# Reading an antibody interface with a Rhodobacterales DUF1127 protein

An arginine flanked by two acidic residues marks the site on this target, a DUF1127 domain-containing protein from Rhodobacterales. The site spans helices and a short loop, and the binder is an antibody Fv. Every structure and binding outcome here is computed, and none comes from an assay.

Target sequence: MAYANITEHLGHGLTARIRTALDAYKAARTQRAEYRRTVDELSNLSDRELTDLGLGRYDIPEVARRHVYGH

Starting Fv: VH: QVQLQESGPGLVKPSETLSLTCSVSGASISGRNLIWIRQPAGKGLEWIGRFGRFDVIRYNPSLRSRVTMSVDTSKNQFSLKLTSVTAADTAVYYCARNEKEYDSSSGLGYWGQGTLVTVSS VL: DIQMTQSPATLSASVGDRVSITCRASQSISDYLAWYQQKPGKAPKLLIYKASTLQSGVPSRFSGSGSGSEFTLTISSLQPDDFAIYYCQQSYGGRYTFGQGTKVEIK

A model of the two together, with the target as the first chain:
């Protein structure tokens, strides 16, 4: 049936694109949540605890970024 | 009982890369500072580098351009690479970890037995 | 870079003596100071951390004192087993520096 074939092709291609976009959004959202949690954890450390890590408070954003995103 | 053991080639040619692995048994390497130290014959201890919490690495500034540390938690191992070696890099190499979880003030309570690496033609 | 200077380089004493080893840092390191004992052919053994906290299993004749930039390891009554080389080590800022060592010899 021509309508069934057209609908099946459009639905398959569109469904795959939507699924890919949702997976990318969920991955990005997960990484942002992990980044915020890491910054919060580091920010709640005392000055002594940060010194133990070899960090100052100005280092926190960069360390959290490297920890979560690998760069 | 926690045990650390260094392994790798005992002889390295000048200009090549020294590679060592520390294997840990009896406890996970997760949650501890992981340290490499060396000692030339008849001389004092020299810190090489530390791998710590949040993957923060610190190196001895005199070695920083030549040293890389890495961690493999799945094998419970951590490793050292030192590039462009010379006779001055001949030493006993130790791996160590902190006594307490991510607390550099707790000192190095666990050491490997040490492995001699000789740099010679 | 923090320099650690130990004195004396060599210390000769008799069994039963009270001996002290001094370690000075080139800047304040708070209490980020540990002491190690090393015997020939063996890895160093942790004695004291946080300047004055005795490591588990270390005899109570060992004690540490000091803060900031000057630290002392004391052995209250030297025993034959204490014949070794001693190192101080700072760990401030996640960096490590060892003193050059003090050899304790039995007279």
């Amino acid at each position: 049936m021509a309508y069934a074939n057209i609908t099946e092709h459009l639905g398959h291609g569109l469904t795959a694109r939507i699924r890919t976009a949702l997976d990318a959004y969920k991955a990005a959202r997960t990484q942002r949540a992990e980044y915020r949690r890491t910054v919060d954890e580091l920010s709640n450390l005392s000055d002594r605890e940060l010194t133990d890590l070899g960090l100052g408070r100005y280092d926190i954003p960069e360390v959290a970024r490297r920890h979560v995103y690998g760069h | 009982q926690v045990q650390l053991q260094e392994s790798g080639p005992g002889l390295v040619k000048p200009s090549e890369t020294l590679s060592l692995t520390c294997s840990v048994s009896g406890a996970s390497i997760s949650g501890r500072n992981l340290i490499w130290i060396r000692q030339p014959a008849g001389k004092g201890l020299e810190w090489i580098g530390r791998f710590g919490r949040f993957d923060v690495i610190r190196y001895n500034p005199s070695l920083r351009s030549r040293v890389t540390m890495s961690v493999d938690t799945s094998k419970n191992q951590f490793s050292l690479k030192l590039t462009s070696v010379t006779a001055a890099d001949t030493a006993v190499y130790y791996c160590a970890r902190n006594e307490k979880e991510y607390d550099s003030s707790s000192g190095l309570g666990y050491w490997g037995q040490g492995t001699l690496v000789t740099v010679s033609s | 870079d923090i320099q650690m200077t130990q004195s004396p380089a060599t210390l000769s004493a008799s069994v039963g003596d009270r001996v002290s080893i001094t370690c000075r840092a080139s800047q304040s390191i708070s209490d980020y100071l540990a002491w190690y004992q090393q015997k020939p052919g063996k890895a160093p053994k942790l004695l004291i951390y946080k300047a004055s906290t005795l490591q588990s299993g270390v005899p109570s004749r060992f004690s540490g004192s000091g803060s900031g930039s000057e630290f002392t390891l004391t052995i209250s009554s030297l025993q034959p087993d204490d014949f070794a080389i001693y190192y101080c080590q700072q760990s401030y800022g996640g960096r490590y520096t060892f003193g050059q060592g003090t050899k304790v010899e039995i007279k």

Numbering runs sequentially along each chain rather than by an antibody scheme. Binder residues are marked heavy or light, and unmarked ones belong to the target.

That arginine is R48, which faces light CDR-L1, while light CDR-L3 lies by T51. Heavy CDR-H3 approaches D52, and heavy CDR-H2 covers a patch formed by T38, E41, L42, L53, L55, V63 and H67. Each design is built on the best design so far and compared with it.

## Around the target loop

The predicted effect of heavy V56L + R58T + S104G on affinity is detrimental. In the starting design, heavy V56 rests against L55 and V63, while heavy R58 and S104 hydrogen-bond to the backbone of G54 and D52, respectively. Leucine adds bulk, threonine shortens the reach and glycine removes a hydroxyl. The variant has no reliable pose, and no single replacement can be blamed.

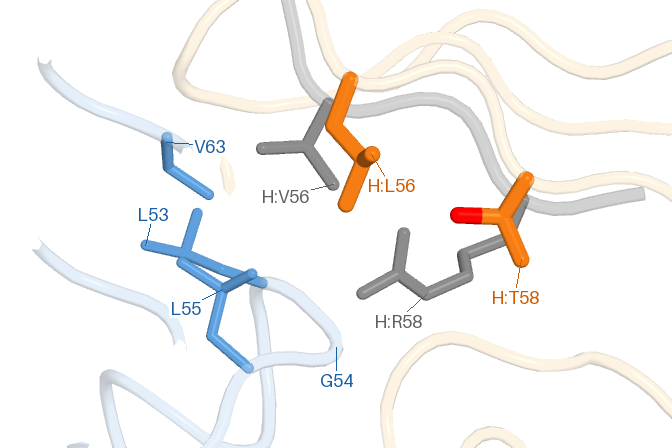
Heavy V56L and R58T laid onto the earlier pose near L53, G54, L55 and V63, with old side chains gray, new ones orange and target residues blue. Here and below, any dashes link polar atoms that lie close in one sampled model; the description keeps to bonds found in a majority of the models.

The verdict on light Y92S + G93H + G94K is reduced predicted binding. Light Y92 lies against T51, and the glycines after it just graze the target around T51 and G54. The model cannot place this variant with confidence. Losing the ring could matter, as could putting large side chains on a turn that may need glycine's flexibility.

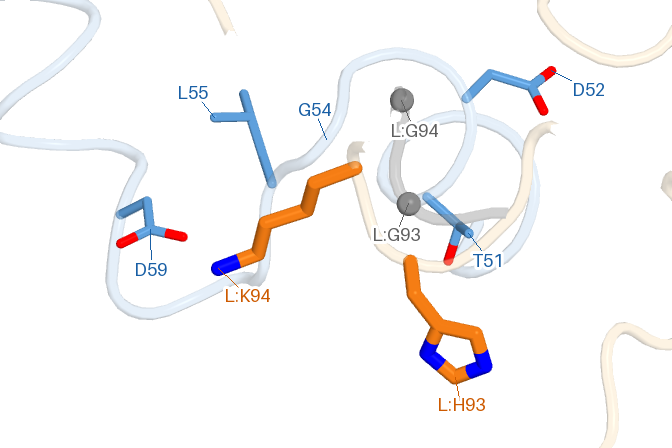
Light G93H and G94K laid onto the earlier pose beside T51, D52, G54, L55 and D59.

## The tip of CDR-H2

In simulations, the heavy F54Y variant is predicted to bind about as favorably as the best design so far. The phenylalanine sits against T38, E41, L42 and H67. Tyrosine keeps most of that packing and hydrogen-bonds to E41. Elsewhere, heavy R58 gains a salt bridge with D59 and heavy D55 loses its hydrogen bond to H67, so gains and losses may cancel. The replacement is not kept.

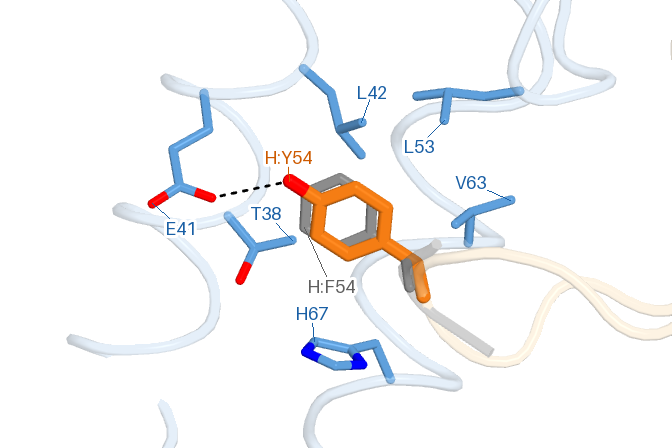
Heavy F54Y among T38, E41, L42, L53, V63 and H67.

For heavy F54M, the expected effect on affinity is harmful. No dependable pose emerges to replace the ring's contacts. Methionine is hydrophobic but flexible and narrow, which suggests that this patch prefers a broad, rigid face.

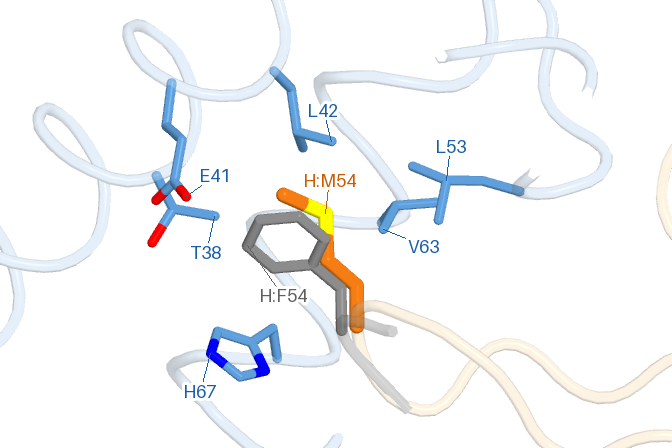
Heavy F54M laid onto the earlier pose, with T38, E41, L42 and H67 around it.

## The CDR3 loops and the length of CDR-H2

The computed verdict on heavy Y102Q with light Y92R + G94D is weaker binding. Heavy Y102 only brushes D52, whereas light Y92 makes a real packing contact with T51. The new aspartate could also land uncomfortably near the like charge of D52. With the pose unresolved, these remain guesses.

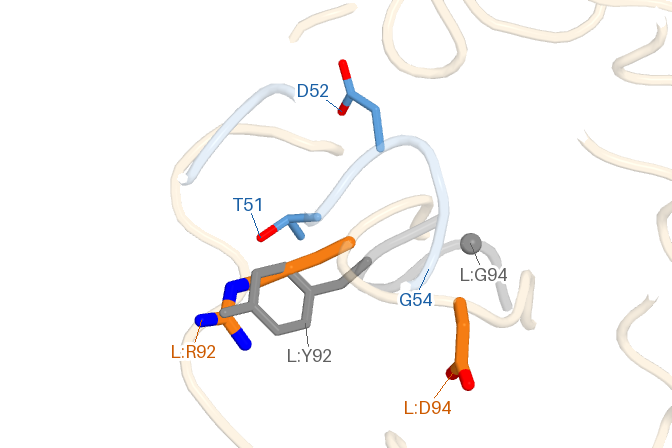
Light Y92R and G94D laid onto the earlier pose near T51, D52 and G54.

The heavy R50W + F54I + V56I variant is predicted to bind less favorably than the best design so far. Heavy R50 normally hydrogen-bonds to the backbone of D52 and L53, and an arginine suits carbonyls exposed at the end of a helix. Tryptophan cannot easily copy that arrangement. The ring at heavy 54 also goes, and the side chain facing L55 and V63 grows. The model finds no convincing fit, and the causes cannot be separated.

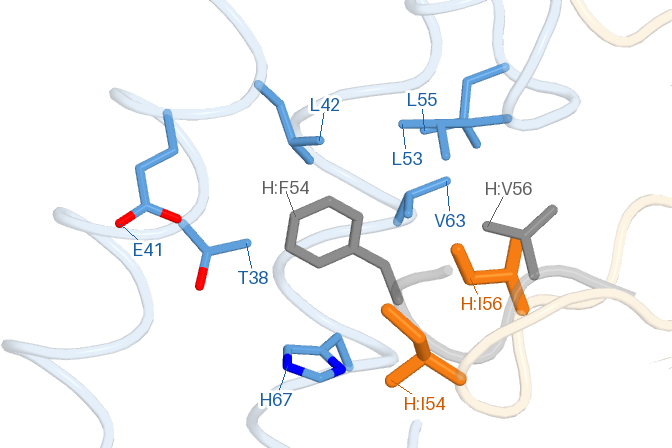
Heavy F54I and V56I with T38, E41, L42, L53, L55, V63 and H67.

The predicted effect of heavy R53N on affinity is unfavorable. The arginine forms a salt bridge with E41 and leans on L53. Asparagine is short and neutral, so it probably does neither job, although the variant's placement is too uncertain to check.

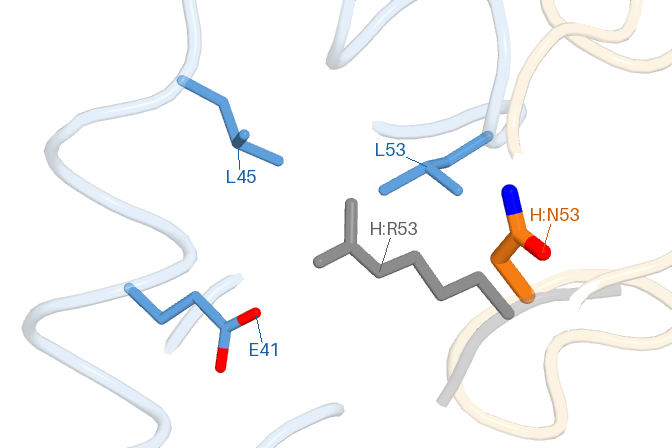
Heavy R53N laid onto the earlier pose beside E41, L45 and L53.

## CDR-L1 and its heavy-chain partners

For heavy Y102H + S104E with light D31S, the verdict is essentially unchanged predicted binding. Heavy H102 makes no lasting contact, and light S31 gives up the salt bridge to R48. Heavy E104 trades serine's backbone hydrogen bond for packing against D52 and L53.

In possible compensation, light G94 gains a backbone hydrogen bond with D52, heavy R58 settles against G54, and heavy D103 no longer sits close to the like charge of D52. The starting design stays in place.

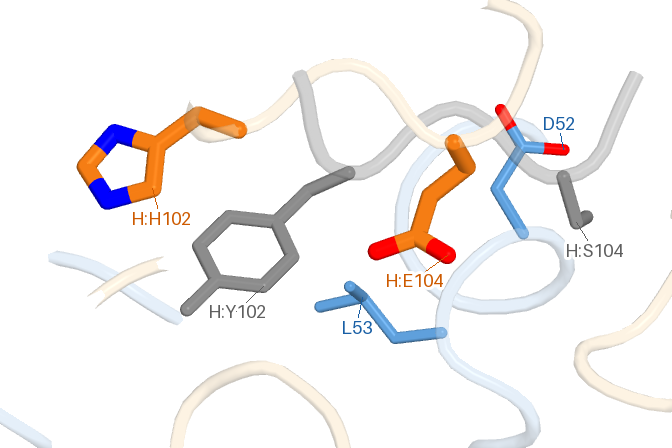
Heavy S104E and Y102H near D52 and L53.

In simulations, heavy F54Y + R58T with light S30D is predicted to bind far more favorably than the best design so far, and all three replacements carry forward. Light S30 hardly reaches R48, but the aspartate lies against it and forms a salt bridge. Heavy Y54 hydrogen-bonds to E41 and packs against T38, L42, L53 and H67. Heavy T58 only skims G54, giving up the arginine's backbone hydrogen bond.

Elsewhere, the like-charge contact between heavy D103 and D52 disappears, as does the salt bridge from heavy R53 to E41. Since heavy F54Y alone is neutral, the gain presumably needs at least one of its companions. The new charge pair with R48 is a plausible contributor, but nothing isolates it.

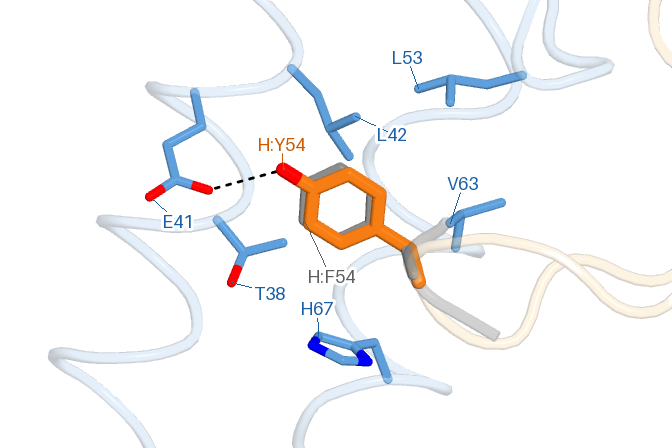
Heavy F54Y with T38, E41, L42, L53, V63 and H67.

## Aromatic side chains on both chains

The expected effect of heavy Y54H on affinity is strongly detrimental. Tyrosine spans the patch from T38 to H67 while bonding to E41, and with histidine the model offers no trustworthy pose. Its ring is aromatic but smaller and more polar. Taken with methionine, this suggests that the position favors a six-membered hydrophobic ring.

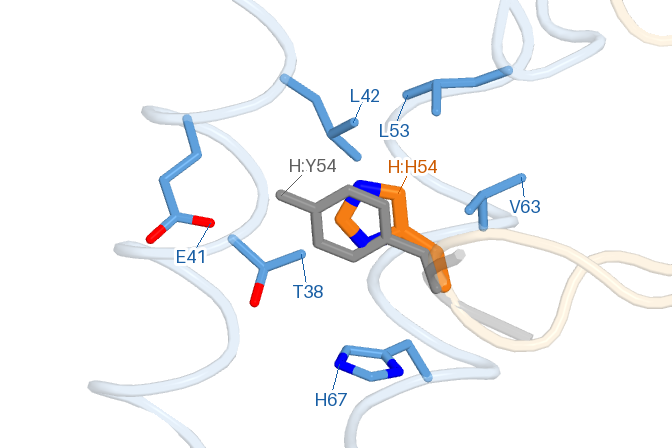
Heavy Y54H laid onto the earlier pose among T38, E41, L42, L53 and H67.

The verdict on heavy S104T with light Y32F + Y92S is reduced predicted binding, and the Fv adopts a different pose. Light Y32 lies against R48 and D52 and hydrogen-bonds to D52. Phenylalanine lacks that hydroxyl and ends up against D47, R48 and T51. Light S92 bonds to D47 instead of covering T51, and the faint contact of heavy 104 moves from D52 to T51. The tyrosines may help hold the Fv in register, though their roles are not separated here.

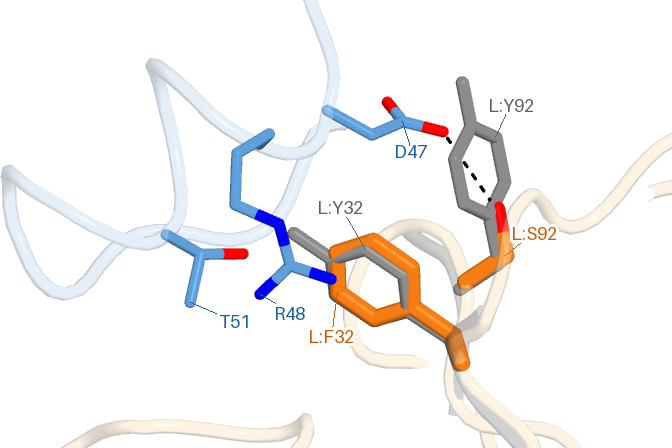
Light Y32F and Y92S near D47, R48 and T51, with the old binder laid onto the new pose.

The variant carrying heavy Y54H with light D30Q + G94Y is expected to bind far less favorably and cannot be positioned reliably. Glutamine removes the charge that pairs light D30 with R48, and tyrosine adds bulk beside T51 and D52. Heavy Y54H already causes a large predicted loss alone, so this says little about the light replacements.

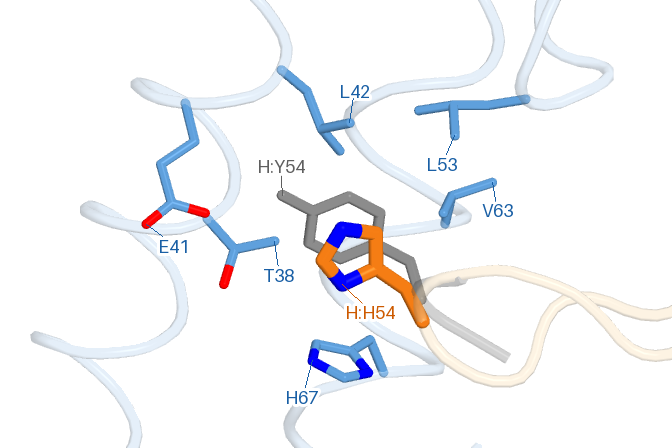
Heavy Y54H laid onto the earlier pose, facing T38, E41, L42, L53, V63 and H67.

## Small and large side chains in the heavy loops

The predicted effect of heavy G52A on affinity is beneficial, and it joins the best design so far. Glycine makes no persistent contact, and the added methyl only just reaches L53. Heavy S105 gains a hydrogen bond to R48, but heavy R53 and V56 lose their packing with L53 and V63, respectively, and heavy D103 is again close to D52. These contacts do not clearly explain the gain. Alanine may steady CDR-H2 by restricting its backbone.

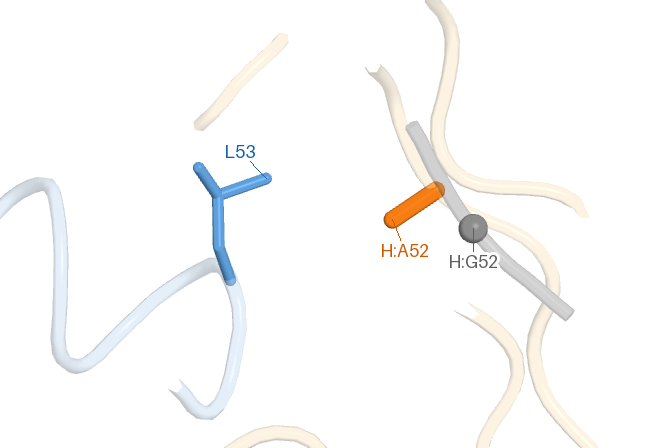
Heavy G52A next to L53.

The computed verdict on heavy V56A with light Y92R + G94A is sharply reduced binding. Alanine trims the side chain that covers L55, arginine replaces the ring against T51, and light 94 gains a methyl close to the target. No well-defined pose results. Lost packing on both chains is a reasonable explanation, but an unconfirmed one.

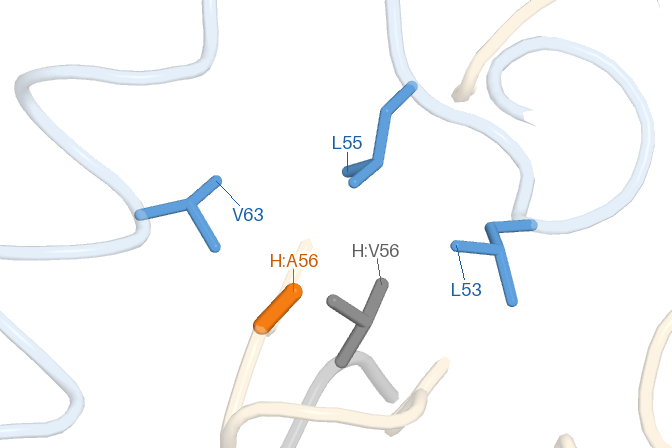
Heavy V56A with L53, L55 and V63.

In simulations, heavy Y54G + Y102S + S104T is predicted to bind much less favorably than the best design so far, and its placement is uncertain. Heavy Y102 and S104 only graze D52, whereas glycine at heavy 54 erases both the ring's packing and its bond to E41. Given the single replacements at that position, the missing ring is the likeliest cause.

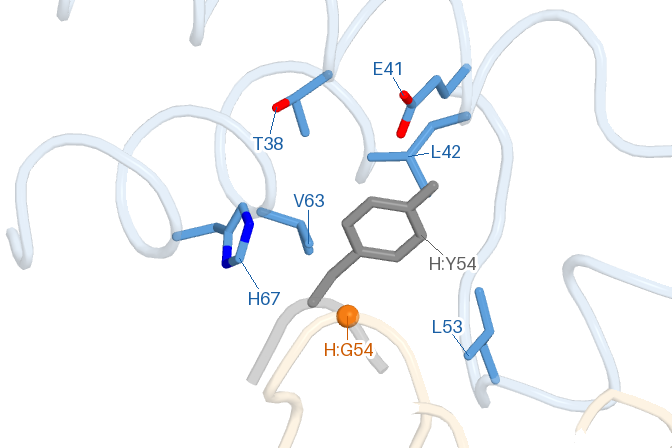
Heavy Y54G laid onto the earlier pose near T38, E41, L42, L53 and H67.

## Light-chain positions near D52

For light G94R, the expected effect on affinity is detrimental. Where glycine skims T51, D52 and G54, arginine lies along G54 and L55 and forms a salt bridge with D59. Heavy V56 also gains contact with G54, and light Y92 a backbone hydrogen bond to R48.

However, heavy R50 loses its bond to the L53 backbone, and both heavy S105 and light D31 lose their bonds to R48. The new contacts seem not to repay the disturbance to existing ones.

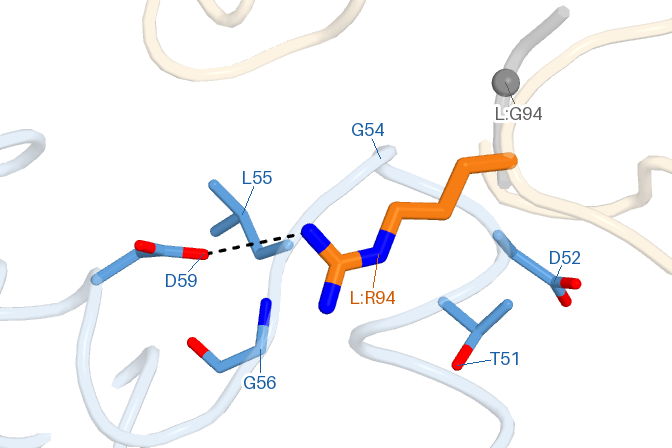
Light G94R with T51, D52, G54, L55, G56 and D59.

The verdict on light Y32R is roughly unchanged predicted binding, and it is not kept. Tyrosine hydrogen-bonds to D52 and the R48 backbone while resting against both residues. Arginine preserves the packing and forms a salt bridge with D52, but brings positive charge close to R48. The bonds from heavy S105 and light D31 to R48 disappear, as does the like-charge contact between heavy D103 and D52. Attraction and repulsion appear to balance.

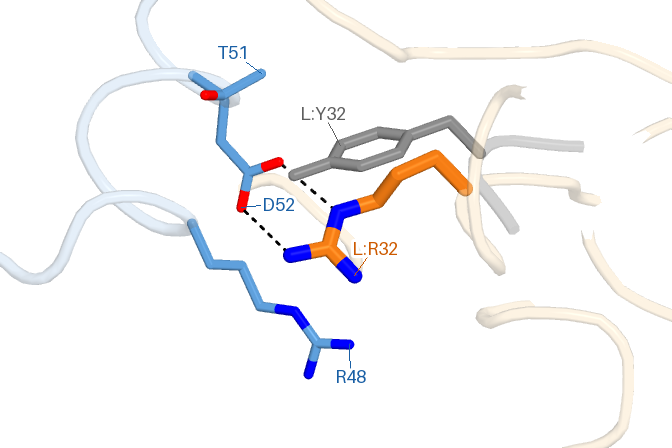
Light Y32R beside R48, T51 and D52.

## What this target wants

The overall best design carries heavy G52A + F54Y + R58T and light S30D. It is predicted to bind far better than the start, with moderate confidence in the interface.

Final Fv: VH: QVQLQESGPGLVKPSETLSLTCSVSGASISGRNLIWIRQPAGKGLEWIGRFARYDVITYNPSLRSRVTMSVDTSKNQFSLKLTSVTAADTAVYYCARNEKEYDSSSGLGYWGQGTLVTVSS VL: DIQMTQSPATLSASVGDRVSITCRASQSIDDYLAWYQQKPGKAPKLLIYKASTLQSGVPSRFSGSGSGSEFTLTISSLQPDDFAIYYCQQSYGGRYTFGQGTKVEIK

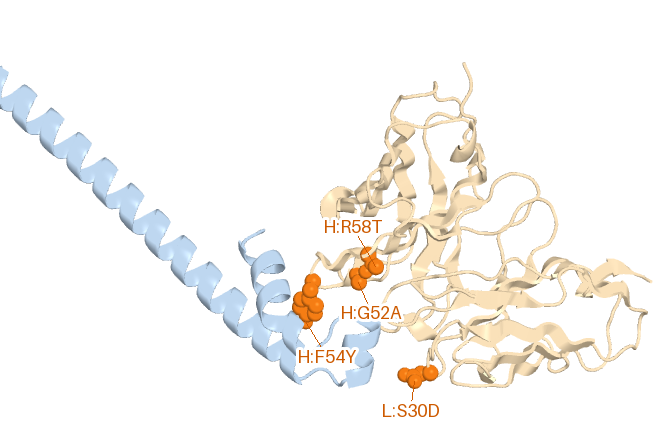
The final complex, with the target pale blue, the binder pale orange and side chains that differ from the start as orange spheres.

The predictions favor tyrosine or phenylalanine at heavy 54, against T38, L42 and H67, with tyrosine also bonding to E41. Around it, they favor alanine over glycine at heavy 52 and arginine over asparagine at heavy 53, whose salt bridge with E41 is present again in the final model. That model also uses heavy R50 to bond to the D52 and L53 backbone, heavy D55 to bond to H67, and heavy V56 to cover L55, though none is tested alone.

On the light chain, the favored design offers acidic side chains near R48. Light D31 makes the salt bridge in the final model, while the one from light D30 is not evident there. Light 32 takes a side chain that can both pack and bond to D52, either tyrosine or arginine. Light Y92 covers T51, and every design replacing it fares worse, always alongside other replacements.

The predictions argue against methionine, histidine or loss of the ring at heavy 54, and against arginine in place of glycine at light 94. They also discourage chasing an extra salt bridge when it costs established contacts with R48 and the L53 backbone.